Mutations in a nanobody designed against a DUF7674 protein

The target was a DUF7674 domain-containing protein from Nocardioides: MSAEEFTRFAARLAAITSAVGDALEADGEERAPDMEVPVLWMSALGHAVAAVLPTLSEHTQRAVLDLVEDGMASGGELLRTAVATGLLEALAHDMDRSRVPRDLVEPLLGAQSRAYLRAWDEFTLGEPSP

The starting nanobody, numbered sequentially along its chain, was: QVQLVESGGGLVQAGGSLRLSCAASGYTSSIDVIGWFRQAPGKEREGVAAMLNFLGVNLYADSVKGRFTISRDKGKNTVYLQMDSLKPEDTATYYCAAGSNLSGRLNWDQWGQGTQVTVSS

This is the structural model for those sequences.
């Protein structure tokens, strides 16, 4: 069940663009999901997305982030967790390090993705909401 | 109104484990987030782990990933923090907190009294 969701997610990404998988392989990671460490694989995927997103057309950029949003909104628990704590957190770290423009990424995020990153920022800053 | 009561703190040697409990009582139907913060003497309070009920995922501070696990007791309004491989730097007062999600903005408006965890070297 979970492995099929990850495989389908990877296949849908490859159908959108080969650029993310190419970047992943260039960094020595597998295109296929690593189900022994799915969050780590998804984190590597997030960094690959950050690296190539500026080179993609606007249509392809949106398609990639729409797939990420579908993983958050419609995925099973393991896929949702890996997308959130792996892919999205990796993307957030790369925005913080200026490895990908924040003003490129933020308009492309879907509602669930945006809500997670906002919660992550507020939680990791250690300040309670007023 | 929600009331949160922590328990399970104590003194433990480095490498040991503790399980914290947070019993939630009162009107609990609108809790979107529930989780754990900690504060060591002279330091600012920091988030440790949280259940984001409105998203169906848990989140963890980087410093505790792989060592701490947040969970819920089915049939009870009790949230747990399982703390394994404890280090002296985990020494702090641990607070349970609950709140709501307002369009992606978390509002942590209910807090417990805190329970002390001390990890000896």
């Amino acid at each position: 069940m979970s492995a099929e969701e990850f495989t389908r997610f990877a296949a849908r990404l490859a159908a959108i663009t080969s650029a993310v998988g190419d970047a992943l392989e260039a960094d020595g990671e597998e295109r296929a999901p690593d189900m022994e460490v799915p969050v780590l694989w998804m984190s590597a995927l997030g960094h690959a997305v950050a690296a190539v997103l500026p080179t993609l057309s606007e249509h392809t950029q949106r398609a990639v982030l729409d797939l990420v949003e579908d993983g958050m909104a419609s995925g099973g628990e393991l896929l949702r967790t890996a997308v959130a704590t792996g892919l999205l957190e990796a993307l957030a770290h790369d925005m913080d390090r200026s490895r990908v423009p924040r003003d490129l990424v933020e308009p492309l995020l879907g509602a669930q993705s945006r809500a997670y990153l906002r919660a992550w920022d507020e939680f990791t800053l250690g300040e309670p909401s007023p | 109104q929600v009331q949160l009561v922590e328990s399970g703190g104590g003194l433990v040697q480095a490498g040991g484990s503790l399980r914290l409990s947070c019993a939630a009582s009162g009107y609990t139907s609108s809790i979107d987030v529930i989780g754990w913060f900690r504060q060591a003497p002279g330091k600012e309070r920091e988030g440790v782990a949280a259940m984001l009920n409105f998203l169906g995922v848990n989140l963890y501070a980087d410093s505790v990933k792989g060592r701490f696990t947040i969970s819920r007791d089915k049939g009870k309004n009790t949230v747990y923090l399982q703390m394994d491989s404890l280090k002296p730097e985990d020494t702090a007062t641990y607070y349970c907190a609950a709140g709501s999600n307002l369009s992606g903005r978390l509002n942590w408006d209910q807090w417990g009294q805190g329970t002390q965890v001390t990890v000896s070297s």

All structures and binding effects here were predicted, and none was measured experimentally.

The first variant combined Gly56→Ile and Leu59→Val in CDR2 with Trp108→Asp in CDR3. Gly56 had made a backbone hydrogen bond to target Arg80, Leu59 had rested against target Tyr116, Trp120 and Phe123, and Trp108 had also touched Phe123. The result was a large predicted loss. No reliable pose emerged, though stripping hydrophobic surface from the target's aromatic patch was a plausible cause.

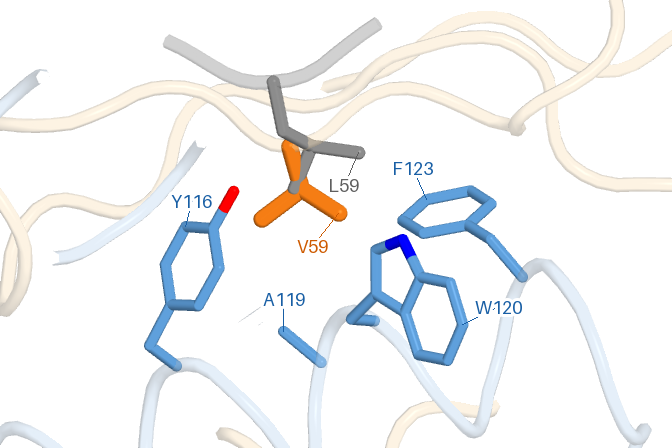
Leu59→Val with target Tyr116, Trp120 and Phe123, showing the old side chain in gray, the new in orange and target residues in blue. Here and below, any dashes link polar atoms that lie close in one sampled model; the description keeps to bonds found in a majority of the models.

Again from the starting design, Leu52→Phe and Leu55→Gly came with Ser103→Asn and Asn107→Gly. Both leucines had contacted target Tyr116, with Leu55 also reaching Gln112 and Ala115, while Ser103 had grazed target Arg118, and Asn107 target Ser129 and Pro130. This was a far poorer predicted binder. Its placement was uncertain, but glycine would have removed the side-chain packing at 55.

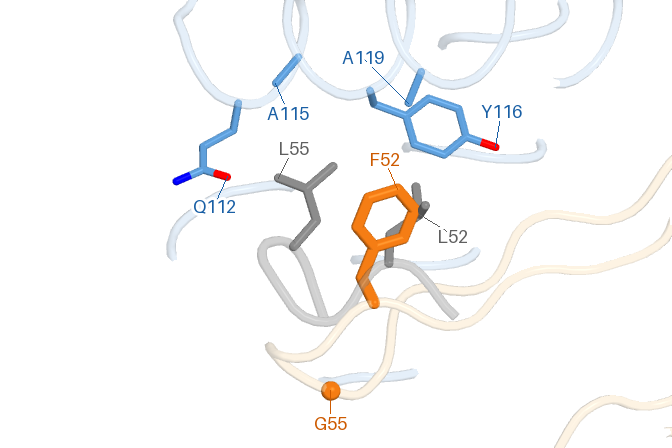
Leu55→Gly and Leu52→Phe, overlaid on the earlier pose, with target Gln112, Ala115 and Tyr116.

Leu52→Phe next appeared with Val57→Pro, Ser103→Leu and Leu106→Ile. Val57 had lain against target Arg80 and Tyr116, and Leu106 against target Ala119, with backbone hydrogen bonds to Glu122 and Ser129. The set was expected to reduce affinity sharply. There was no dependable structure, and proline straining CDR2 was only one possible explanation.

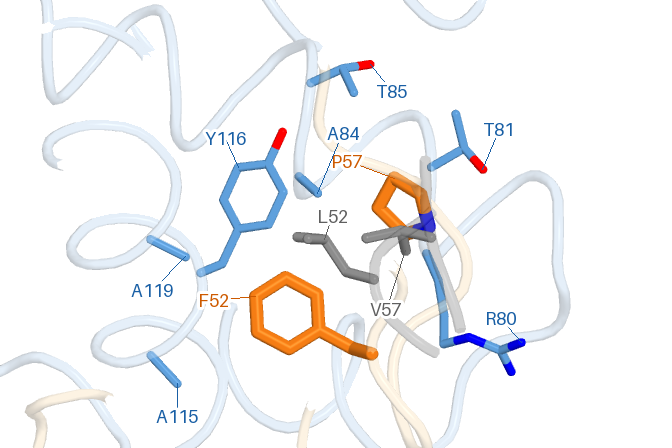
Val57→Pro and Leu52→Phe with target Arg80, Thr81 and Tyr116.

Leu55→Trp alone enlarged the side chain lying on target Gln112, Ala115 and Tyr116. It was expected to hurt. Tryptophan kept those partners and added target Met72, Arg80 and a backbone hydrogen bond to Thr81. However, the nanobody shifted, bringing its Phe54 onto target Ala73 and Arg80 and breaking the salt bridge between its Lys65 and target Glu89. Accommodating the ring apparently cost more than it returned.

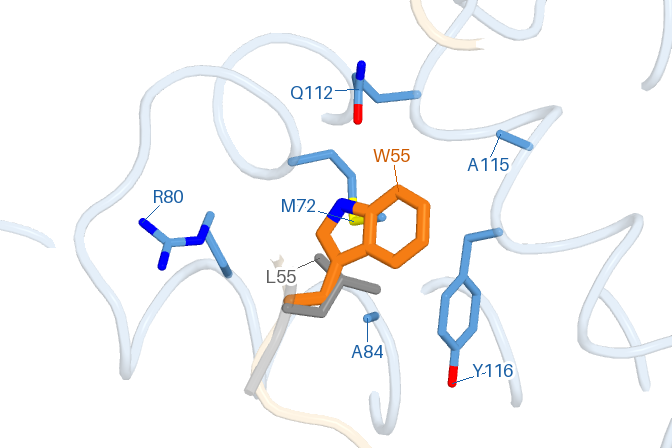
Leu55→Trp, with the old binder overlaid on the new pose, beside target Met72, Arg80 and Tyr116.

Ser103→Arg, Leu106→Ala and Asn107→Arg altered two peripheral CDR3 residues and the leucine on target Ala119. Together they gave a predicted loss. The pose was unresolved, but alanine would have offered less packing, and the added positive charges may have repelled target Arg118.

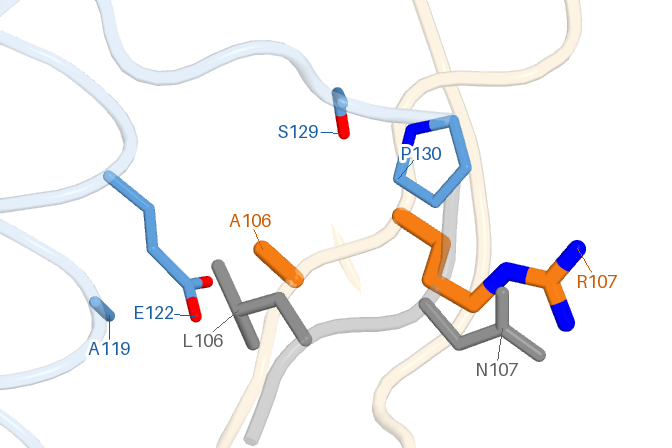
Leu106→Ala and Asn107→Arg with target Ala119, Glu122, Ser129 and Pro130.

Leu59→Asp changed only the residue facing target Tyr116, Trp120 and Phe123. The predicted loss was large. No credible complex was obtained, probably because burying a carboxylate against aromatic rings means shedding its water with little compensation.

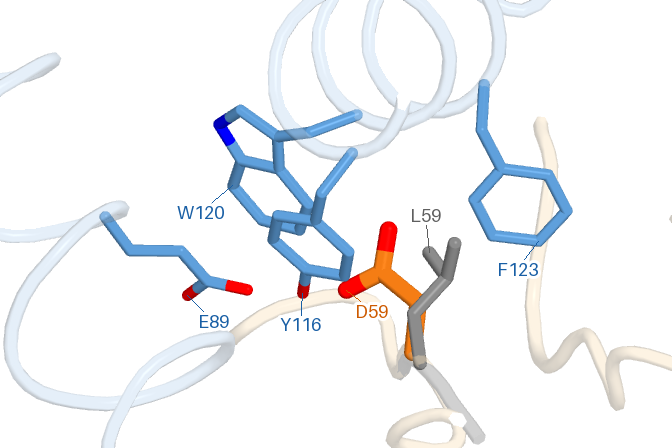
Leu59→Asp, overlaid on the earlier pose, with target Glu89, Tyr116, Trp120 and Phe123.

Leu59→Ile offered the same three target rings an isomer of leucine. Predicted binding was essentially unchanged, and the starting design remained the running best. Isoleucine touched all three, suggesting that the patch tolerated different branching when size and hydrophobicity were preserved.

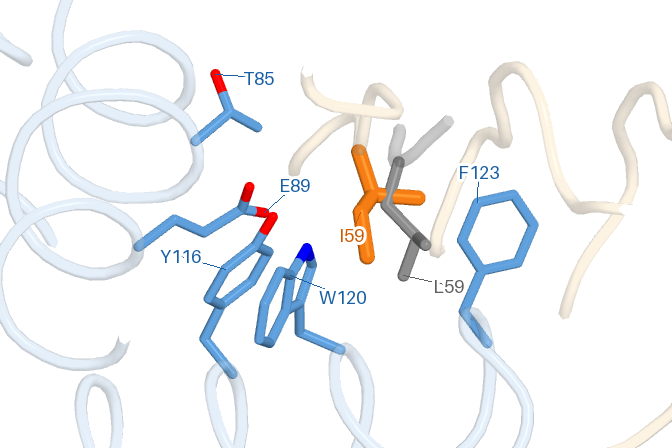
Leu59→Ile with target Tyr116, Trp120 and Phe123.

Leu52→Val shortened a side chain that had leaned on target Tyr116. This made a poorer predicted binder. Its contacts could not be established, but the shorter, beta-branched valine may have fallen short of the tyrosine or supported the loop less well.

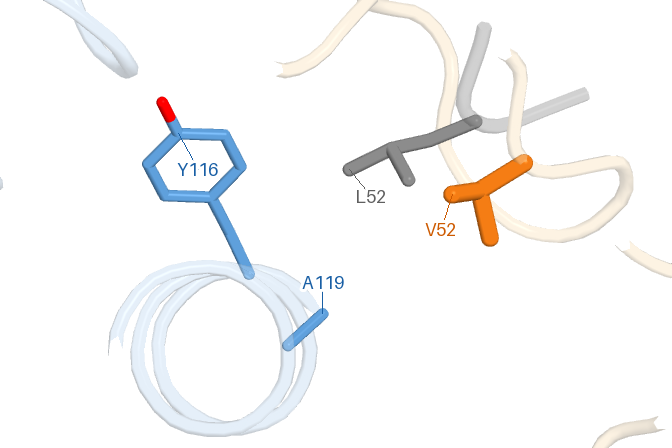
Leu52→Val with target Tyr116 and Ala119.

Leu55→Lys put a charge where leucine had met target Gln112, Ala115 and Tyr116. It was expected to hurt badly. The nanobody could not be placed reliably, and a likely reason was that none of these neighbors offered lysine an opposite charge.

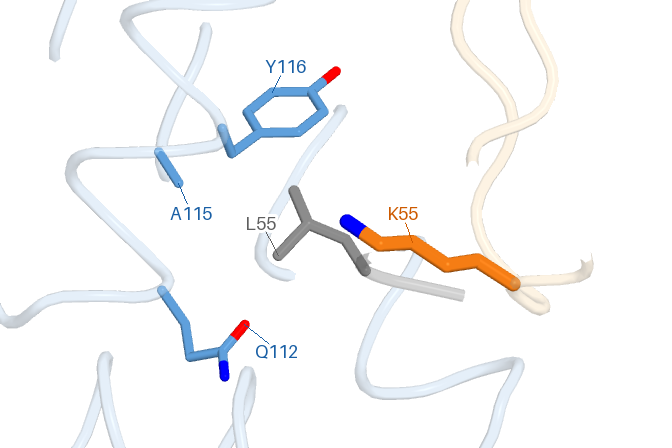
Leu55→Lys, overlaid on the earlier pose, with target Gln112, Ala115 and Tyr116.

Leu55→Trp, Leu59→Met and Leu106→Met replaced three leucines that had together covered the target's helical face from Gln112 to Phe123. This was a far better predicted binder and became the running best. Trp55 lay against target Met72, Arg80, Ala115, Tyr116 and Ala119, with a hydrogen bond to Gln112 and a backbone one to Arg80. Met59 kept the aromatic patch and added target Ala119, while Met106 retained target Ala119 and the bond to Glu122.

Elsewhere, binder Gly47 gained a backbone-to-backbone hydrogen bond with target Phe123, and binder Phe54 met target Gln112. Binder Leu52 and Val57 eased off target Tyr116, and binder Trp108 left target Phe123. Since Trp55 alone had been a predicted loss, its value seemed to depend on its companions, perhaps because flexible methionine let the ring settle.

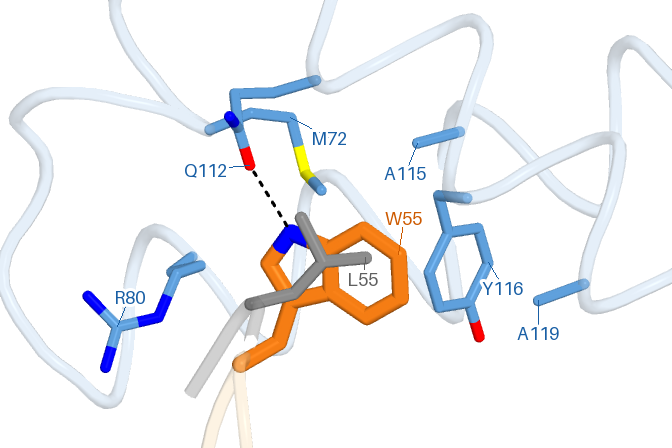
Leu55→Trp with target Met72, Arg80, Gln112 and Tyr116.

On this new background came Trp55→Asn, Asn58→Leu, Met59→Leu and Met106→Val, changing all three recently installed residues and an asparagine that had brushed target Thr85. They were expected to reduce affinity greatly. No trustworthy pose resulted, and although lost packing was a likely cause, the blame could not be apportioned.

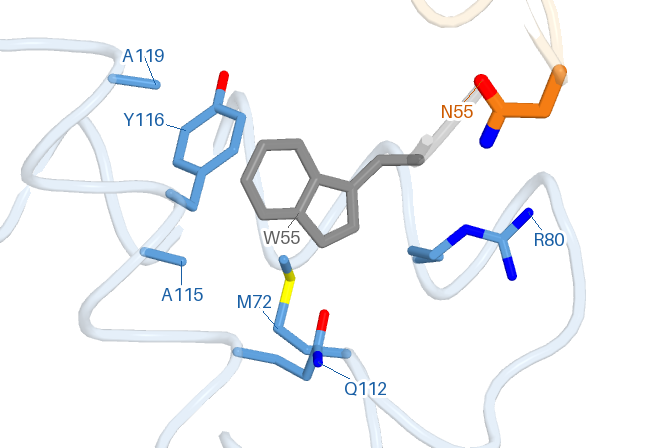
Trp55→Asn, overlaid on the earlier pose, with target Met72, Arg80 and Tyr116.

Trp55→Asn was then made alone, replacing the ring that bridged from target Met72 and Arg80 to Ala115 and Tyr116. It too gave a large predicted loss. The binding geometry was uncertain, but asparagine, though able to form hydrogen bonds, was presumably too small and polar to stand in for the indole.

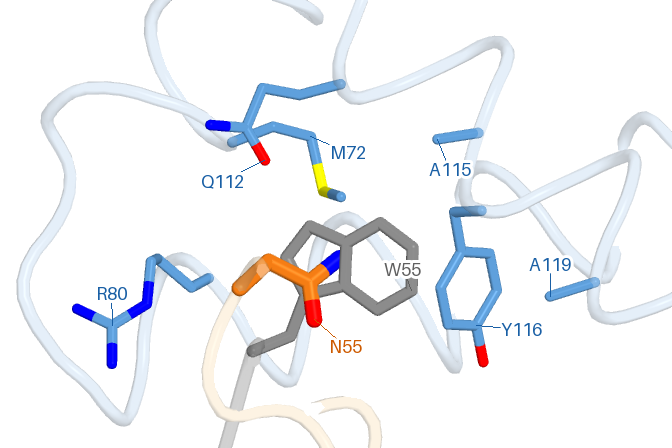
Trp55→Asn with target Met72, Arg80, Gln112 and Tyr116.

Met59→Leu restored the original residue where methionine had touched target Tyr116, Ala119, Trp120 and Phe123. The variant was a far poorer predicted binder than the running best. Leucine missed Tyr116, the pose shifted, and the hydrogen bonds from binder Trp55 and Gly47 disappeared. Binder Leu52 returned to target Tyr116, and binder Phe54 moved onto target Arg80, as it had with Leu55→Trp alone. This suggested that Trp55 needed the unbranched methionine at 59 to seat well.

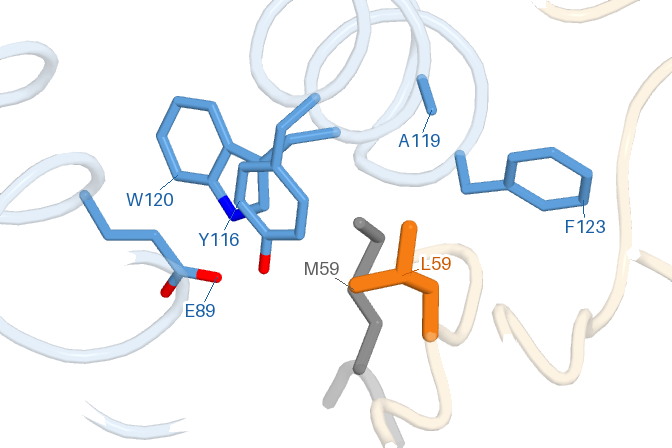
Met59→Leu with target Tyr116, Ala119, Trp120 and Phe123.

Another variant carried Leu52→Arg, Trp55→Tyr, Val57→Ile and Gly104→Leu. Alongside the broad contacts of Trp55, Val57 had rested on target Thr81, Leu52 had skimmed target Tyr116 and Ala119, and Gly104 target Ala115 and Arg118. The combination was expected to hurt severely. Without a reliable pose, the smaller ring, the new charge and crowding at 104 all remained possible causes.

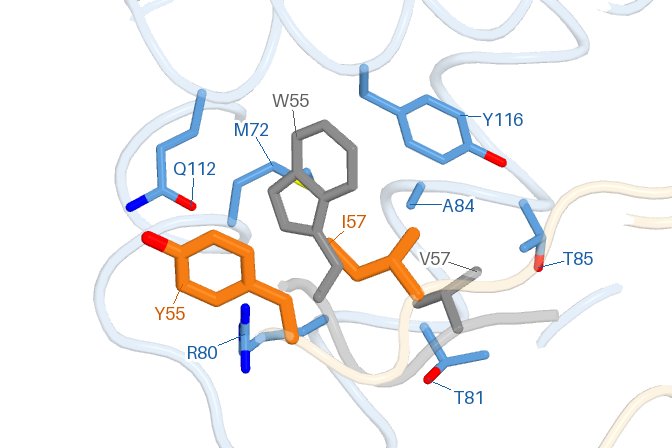
Trp55→Tyr and Val57→Ile with target Met72, Arg80, Thr81 and Tyr116.

Trp108→Leu changed a CDR3 residue that no longer had any consistent contact with the target. It was expected to enhance affinity and was carried forward. Leucine made no stable contact either, but binder Gly104 gained a backbone-to-backbone hydrogen bond with target Ala119, and binder Met106 settled against target Glu122. The effect was probably indirect, with less bulk letting the loop approach the helix.

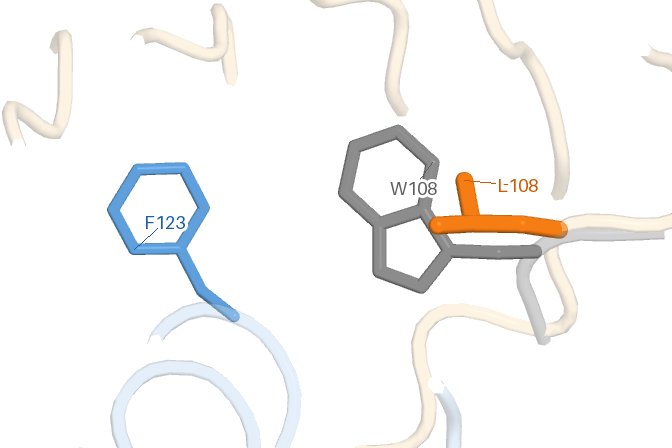
Trp108→Leu with target Phe123.

Asn101→Ser, Ser103→Glu, Arg105→Lys and Met106→Phe then reworked CDR3. Asn101 and Ser103 had lightly touched target Ala119 and Arg118, respectively, Arg105 had sat near the like charge of Arg118, and Met106 had lain on target Glu122 and Phe123. The outcome was a predicted gain and a new running best. Phe106 covered target Ala119, Glu122 and Phe123 and kept the backbone hydrogen bond to Glu122. Glu103 made a backbone hydrogen bond to target Arg118, Lys105 only grazed target Arg118 and Glu122, and Ser101 had no lasting contact. Broader packing and eased repulsion may both have contributed, but no mutation was tested separately.

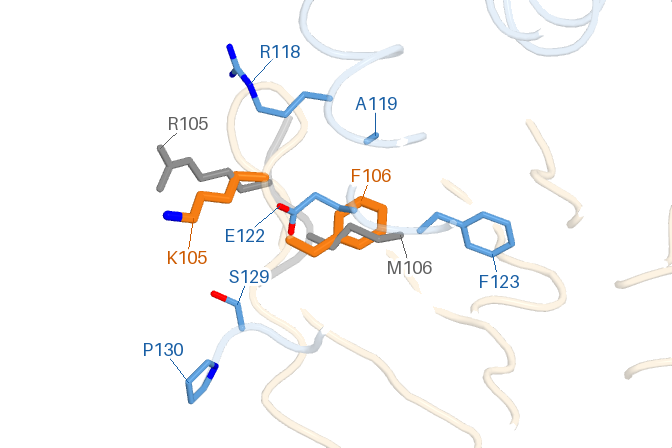
Met106→Phe and Arg105→Lys with target Arg118, Ala119, Glu122 and Phe123.

Ala50→Phe, Lys105→Arg and Phe106→Leu changed an alanine touching target Phe123, the lysine beside target Arg118 and the ring spanning target Ala119 to Phe123. This was a poorer predicted binder and was not kept. Arg105 again approached the positive Arg118, and Leu106 held only target Glu122. Phe50 still touched target Phe123, but binder Phe37 lost that contact, while binder Val57 gained target Ala84. Renewed repulsion and thinner packing around Phe123 were plausible reasons.

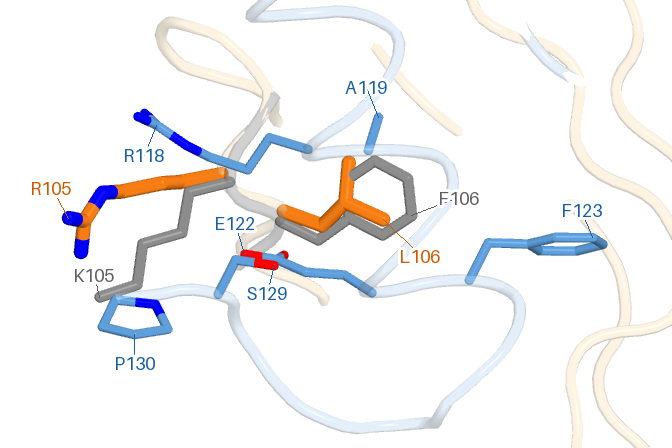
Phe106→Leu and Lys105→Arg with target Arg118, Ala119, Glu122 and Phe123.

The overall best design, a far better predicted binder than the start, carried Leu55→Trp, Leu59→Met, Asn101→Ser, Ser103→Glu, Arg105→Lys, Leu106→Phe and Trp108→Leu. Its interface was modelled with confidence, and its sequence was: QVQLVESGGGLVQAGGSLRLSCAASGYTSSIDVIGWFRQAPGKEREGVAAMLNFWGVNMYADSVKGRFTISRDKGKNTVYLQMDSLKPEDTATYYCAAGSSLEGKFNLDQWGQGTQVTVSS

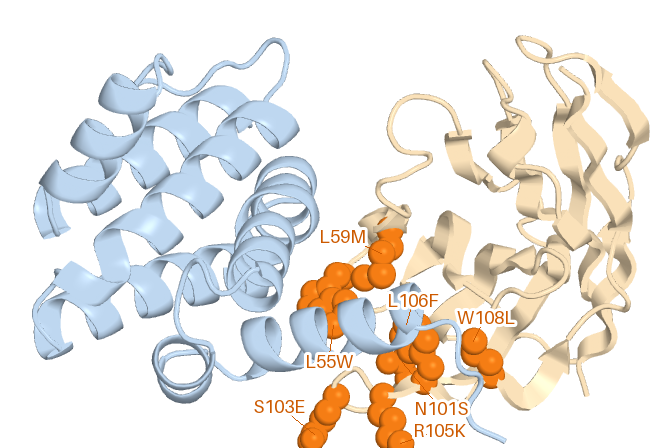
The final complex, with the target pale blue, the binder pale orange and side chains that differ from the start as orange spheres.

The predictions favored a binder that covered this target's helices with well-fitted hydrophobic side chains. Central was a pair: tryptophan at 55, reaching from target Met72 and Arg80 to Gln112 and Tyr116, and flexible methionine at 59, on target Tyr116, Ala119, Trp120 and Phe123. Around them, binder Phe37, Gly47 and Ala50 held target Phe123, and binder Lys65 paired with target Glu89. In CDR3 they favored leucine over tryptophan at 108 and, as a group, Ser101, an aromatic residue at 106, and Glu103 and Lys105 near target Arg118. They disfavored aspartate at 59, lysine or asparagine at 55, Trp55 paired with Leu59, valine at 52 in the starting design and, less certainly, arginines close to target Arg118.